Scientist: The target is the preprotein translocase subunit SecB from Verrucomicrobiales.

Target sequence: MKLSPIQLLDYHVTSLTVEASVSFQCDKPMDLDPADLHVSASVRLLNDGDDPRWAVTLSLRHEPVEGKNIPYRLVIELVGLVSTVMKKINDGVKHAVEVNGPSMLFGAAREILREATARGPHGSIIIPSASFFTSPPVVEVSEEKAPQISAEKKKRQRPME

Starting binder: MDELLERHARKMRAEGMPVEDESRFEEGRGYKLRMRVLFPLEDEEALRRLAERMMERVRRARQ

A model of the two together, with the target as the first chain:
């Protein structure tokens, strides 16, 4: 087993709402449709030195939808600190952070929400999985801080990549 | 229950962030947990300061 070149060093919950729906009908199936899960994230490079660090944010919402039997209103936002062991920041590294950073935070969010709902009146839930791998992900987020640092110049020499 | 909320709120307050929290648990009636930072984290300066404090904690935890 090799260590991942991308590590979640720590994270914080910056917003959390778990509220049981008073209109939930316990004698009907729960609706936990992935289509009702709204996820966004951002990735920002904090420094471009020999030990690059990234701020990753994740916002996740699963809220009641008219006509569906949804047990909880769920909102969670997290900020994570991510490091890369690679010295050069190139498009491959940036893409890897954009995929893996939010994915690691999503795992934390899912478990926090599971823990928060475990004592709720409608029982514990596990929010549906999301993939950050195949889309240009949450990159719509500001590229403003991302990465030009290594990319914009040395593309002609990706020597060690 | 409120231990989960307190744990995360305490961590944020330790980073110097004002946090508003509330929990309501009424058996037979309602269940709500809520915590949020009182100013937006999309502020790049605030995000950078938070990240720097997080890094310092990580460093100390490893010695």
């Amino acid at each position: 087993m090799k260590l991942s070149p991308i590590q979640l060093l720590d994270y914080h919950v910056t917003s959390l709402t778990v509220e049981a729906s008073v209109s939930f009908q316990c004698d009907k199936p729960m609706d936990l449709d992935p289509a009702d899960l709204h996820v966004s994230a951002s990735v920002r490079l904090l420094n471009d030195g020999d030990d690059p660090r990234w701020a990753v944010t994740l916002s996740l919402r699963h809220e009641p939808v008219e006509g569906k039997n949804i047990p909880y209103r769920l909102v969670i936002e997290l900020v994570g600190l991510v490091s890369t062991v690679m010295k050069k920041i190139n498009d491959g590294v940036k893409h890897a952070v954009e995929v893996n950073g939010p994915s690691m935070l999503f795992g934390a969010a899912r478990e926090i929400l599971r823990e928060a709902t475990a004592r709720g009146p409608h029982g514990s839930i596990i929010i549906p999985s999301a993939s950050f791998f195949t889309s240009p992900p949450v990159v719509e987020v500001s590229e403003e801080k991302a990465p030009q640092i290594s990319a914009e110049k040395k593309k002609r020499q990706r020597p060690m990549e | 229950m409120d231990e989960l909320l307190e744990r995360h709120a305490r961590k944020m307050r330790a980073e110097g962030m004002p946090v508003e929290d509330e929990s309501r648990f009424e058996e037979g009636r309602g269940y709500k947990l809520r915590m949020r930072v009182l100013f937006p984290l999309e502020d790049e300066e605030a995000l950078r300061r938070l990240a720097e404090r997080m890094m310092e904690r990580v460093r100390r935890a490893r010695q």

Colleague: Every structure and binding change here is computed, and none is confirmed by measurement.

Scientist: What does L33A+R34M+L41K do to the binder?

Colleague: Predicted affinity falls sharply, and no reliable complex emerges. Leu33 originally rests against target Ala116 and Leu41 against target Thr14, while Arg34 only grazes the target. Lost hydrophobic contact may matter, but the three effects are inseparable.

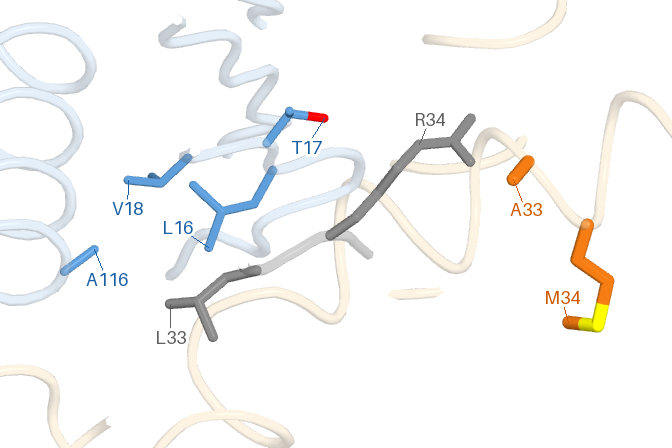
R34M and L33A, overlaid on the earlier pose near target Leu16, Thr17, Val18 and Ala116, with old side chains gray, new ones orange and target residues blue. Throughout, dashed lines are the polar contacts of just the one model drawn; the description keeps to bonds found in a majority of the models.

Scientist: And V37I+E42Y+V58I?

Colleague: The calculation strongly disfavors it, leaving its placement uncertain. Val37, on the binder's second strand, forms a backbone hydrogen bond with target Thr14. Val58 meets target Leu9, and Glu42 has no lasting partner.

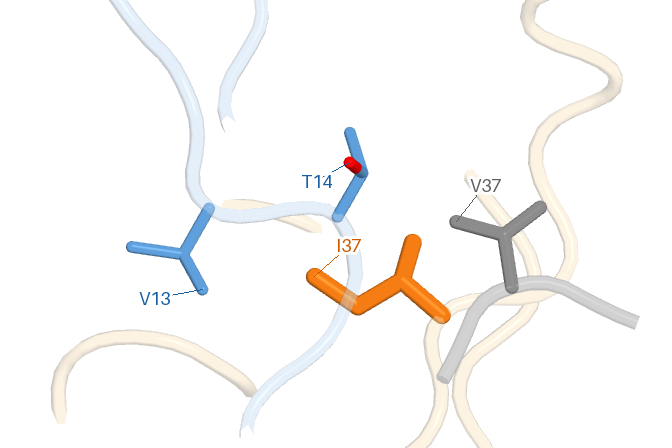
V37I beside target Val13 and Thr14.

Scientist: What about V37I alone?

Colleague: It is expected to hurt, though less than the triple, and again the pose is unreliable. Both residues suit a strand, so perhaps the extra carbon fits poorly beside target Thr14.

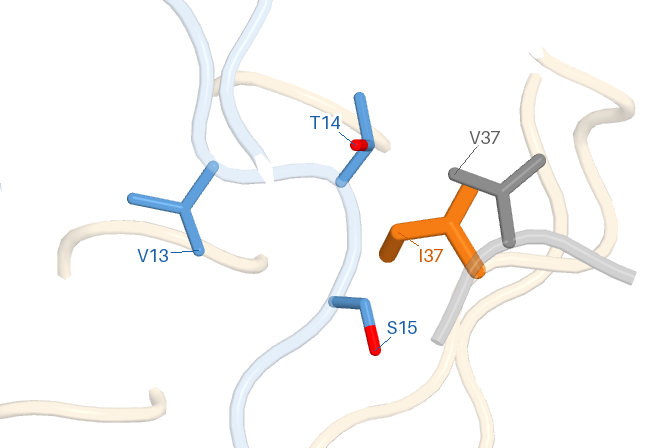
V37I with target Val13, Thr14 and Ser15.

Scientist: How does L4F fare, in the first helix?

Colleague: Predicted affinity falls. The ring keeps leucine's contacts with target Glu115 and Ala116 and adds Ile112. Elsewhere, binder Glu44 gains a salt bridge to target Arg44. These added contacts don't explain the decline.

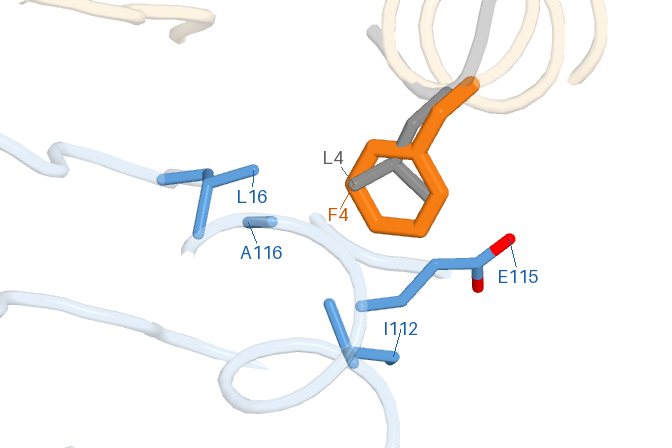
L4F near target Leu16, Ile112, Glu115 and Ala116.

Scientist: And L47R, in the second helix?

Colleague: It is expected to hurt badly, with no dependable binding arrangement. Leu47 lies against target Val79, close to target Arg44, so a positive charge probably suits neither neighbor.

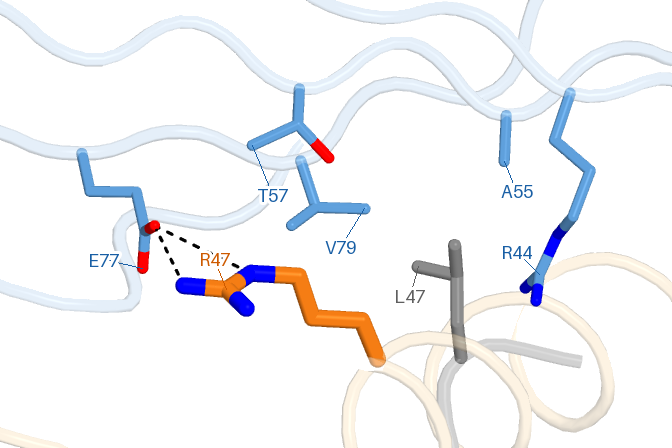
L47R among target Arg44, Ala55, Thr57, Glu77 and Val79.

Scientist: What happens with E15L?

Colleague: Predicted affinity rises, making this the best design so far. Glu15, in the first helix, touches and hydrogen-bonds to target His12. Leucine keeps only the nonpolar contact, and may cover the ring without the cost of stripping water from a charge. Binder Lys11 loses that histidine, and the Glu44 salt bridge appears here too.

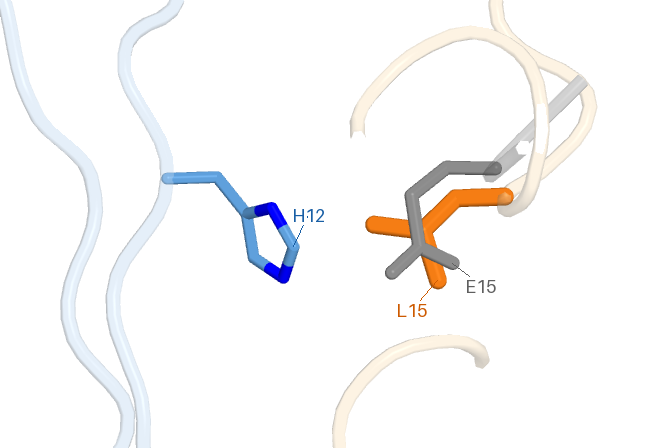
E15L beside target His12.

Scientist: Building on that, what about Y31F+E45A+L47F?

Colleague: The calculation favors it, and all three carry forward. On the second strand, Phe31 loses tyrosine's hydrogen bond to the target's Ala116 backbone and its Val18 contact. It keeps the backbone bond to target Ala20 and still lies against the Arg119–Pro121 loop. Phe47 retains target Arg44 and Val79 while trading Thr57 for Ala55. Position 45 has no steady partner either way. The rings may fit better, but no single mutation can be credited.

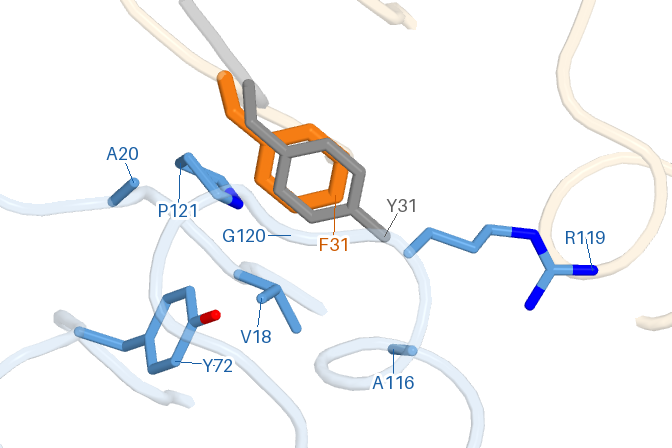
Y31F near target Val18, Ala20, Tyr72, Ala116 and the Arg119–Pro121 loop.

Scientist: How about M12I+L41M+A51V?

Colleague: Predicted affinity drops. Ile12 keeps target His12 but loses methionine's contact with Thr14, and Met41 also lets go of that threonine. Val51 adds target Ala55 to its Leu46 contact. Uncovering Thr14 could be the cost, though nothing isolates it.

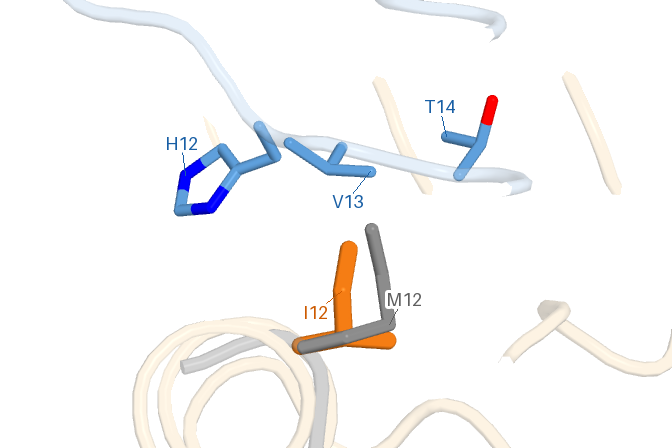
M12I beside target His12, Val13 and Thr14.

Scientist: And F39P, in the loop after the second strand?

Colleague: It is expected to help, and joins the best design so far. Neither residue makes steady contact with the target, so contacts offer no explanation. Proline restricts the backbone and may hold the loop in a useful shape.

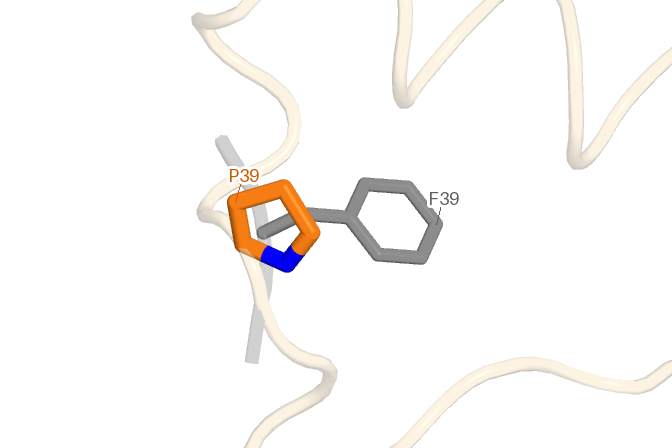
F39P, with no target residue close enough to be drawn.

Scientist: What comes of M35E+M54L+R62K?

Colleague: A steep fall in predicted affinity, without a trustworthy pose. Met35 touches target Val13 and pairs with the Leu16 backbone. Met54 spans target His12, Val79, Gly80 and Leu81, while Arg62 just brushes Leu9. Burying glutamate by a valine is one plausible cause; reshaping position 54 is another.

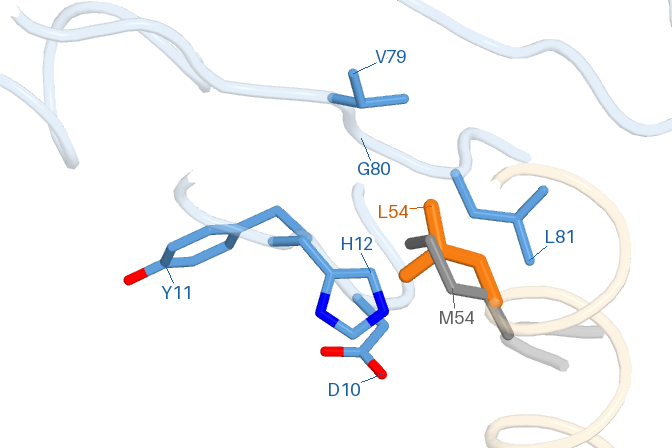
M54L near target Asp10, Tyr11, His12, Val79, Gly80 and Leu81.

Scientist: And L4F+M35D+L41M?

Colleague: This candidate is heavily disfavored, and its docking is unresolved. An acid again replaces Met35 beside target Val13, and aspartate suits strands poorly. But L4F was already disfavored alone, and L41M earlier lost target Thr14, so the blame may be shared.

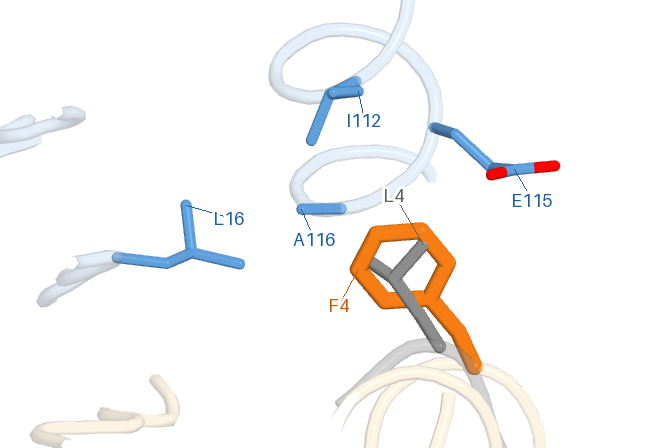
L4F with target Leu16, Ile112, Glu115 and Ala116.

Scientist: What does V37Y do?

Colleague: Predicted affinity falls a long way. Tyrosine keeps both the backbone bond and the contact with target Thr14, and binder Lys11 even gains a salt bridge to target Asp10. The contacts don't account for it, but together with V37I it suggests little tolerance for anything larger than valine.

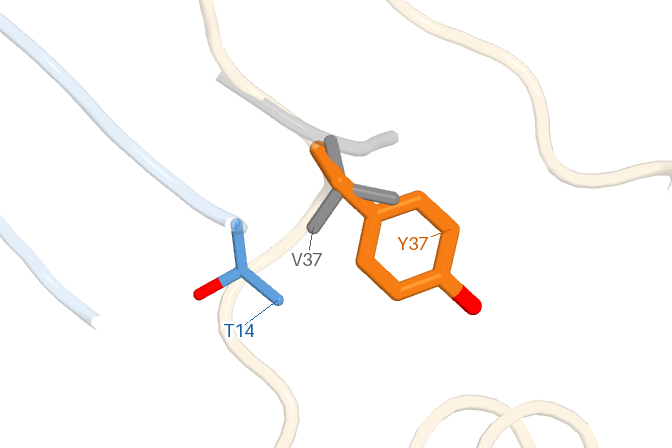
V37Y beside target Thr14.

Scientist: How does R7N+L15K+R48M come out?

Colleague: It is expected to hurt greatly, and no convincing complex forms. Asn7 cannot make arginine's salt bridge to target Glu115, and Lys15 puts a charge back by target His12. Removing Arg48 might ease repulsion from target Arg44, but any such benefit is hidden.

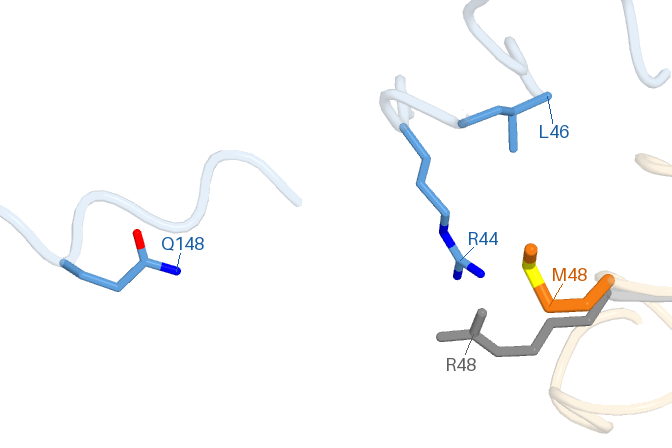
R48M near target Arg44, Leu46 and Gln148.

Scientist: What about R34E?

Colleague: Predicted affinity is essentially unchanged, so Arg34 stays. Arginine skims target Leu16 and Thr17, whereas glutamate hydrogen-bonds to Thr17. An exposed bond may gain little because water competes for it.

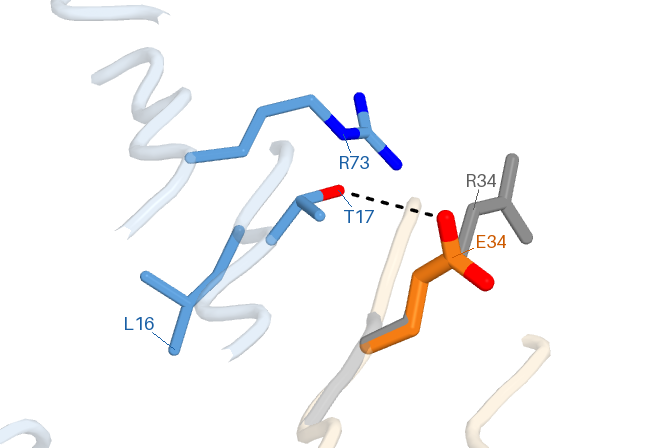
R34E near target Leu16, Thr17 and Arg73.

Scientist: And R36Y, further along that strand?

Colleague: The calculation disfavors it strongly and cannot place the binder with confidence. Arg36 makes only glancing contact with target Thr14 and Ser15, which doesn't explain so large a change. It might matter to the binder's own fold.

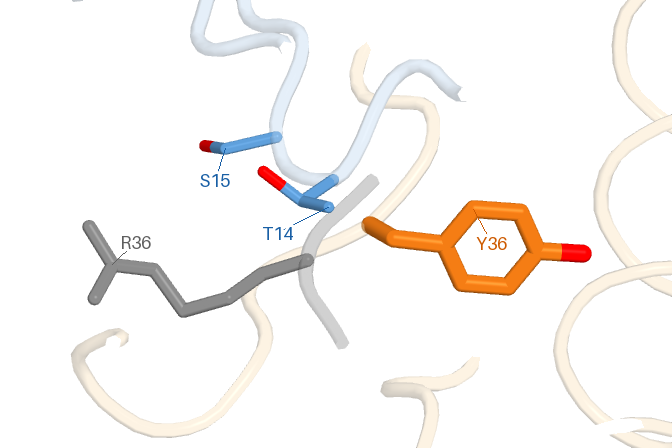
R36Y beside target Thr14 and Ser15.

Scientist: What does E44Q do?

Colleague: The calculation is about neutral, and Glu44 is kept. Its salt bridge to target Arg44 becomes a hydrogen bond, suggesting that a neutral polar partner serves about as well.

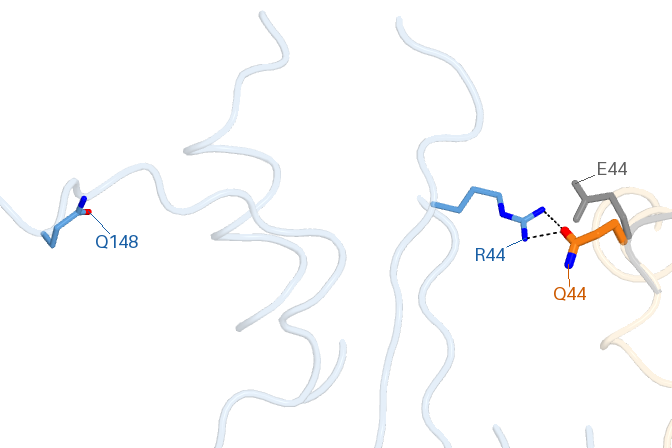
E44Q near target Arg44 and Gln148.

Scientist: Which design is best overall?

Colleague: The one carrying E15L+Y31F+F39P+E45A+L47F. Its predicted affinity is far above the starting binder's, and its interface is modelled with confidence.

Final binder: MDELLERHARKMRALGMPVEDESRFEEGRGFKLRMRVLPPLEDEAAFRRLAERMMERVRRARQ

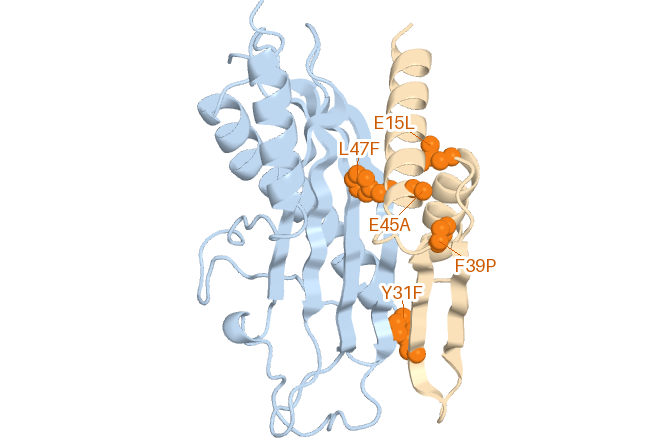
The final complex, with the target pale blue, the binder pale orange and side chains that differ from the start as orange spheres.

Scientist: So what does this target want from a binder?

Colleague: The predictions favor a strand that pairs binder positions 31, 33, 35 and 37 with the backbones of target Ala20, Val18, Leu16 and Thr14. Its side chains there are hydrophobic: an aromatic ring at 31, leucine at 33, methionine at 35 and a compact valine at 37, with proline at 39 in the following loop.

Two helices flank that strand. In the first, the favored design has Leu15 and Met12 over target His12, with Leu4 and Arg7 by target Glu115. In the second, Phe47, Leu50, Met54 and Met55 cover the nonpolar patch around target Val79 and Leu81, while glutamate or glutamine at 44 meets target Arg44.

The predictions argue against arginine at 47, larger residues at 37, phenylalanine at 4 and tyrosine at 36. Acids at 35 and losing contact with target Thr14 also look risky, though that evidence comes only from combined mutations. An added contact or hydrogen bond does not by itself raise predicted affinity.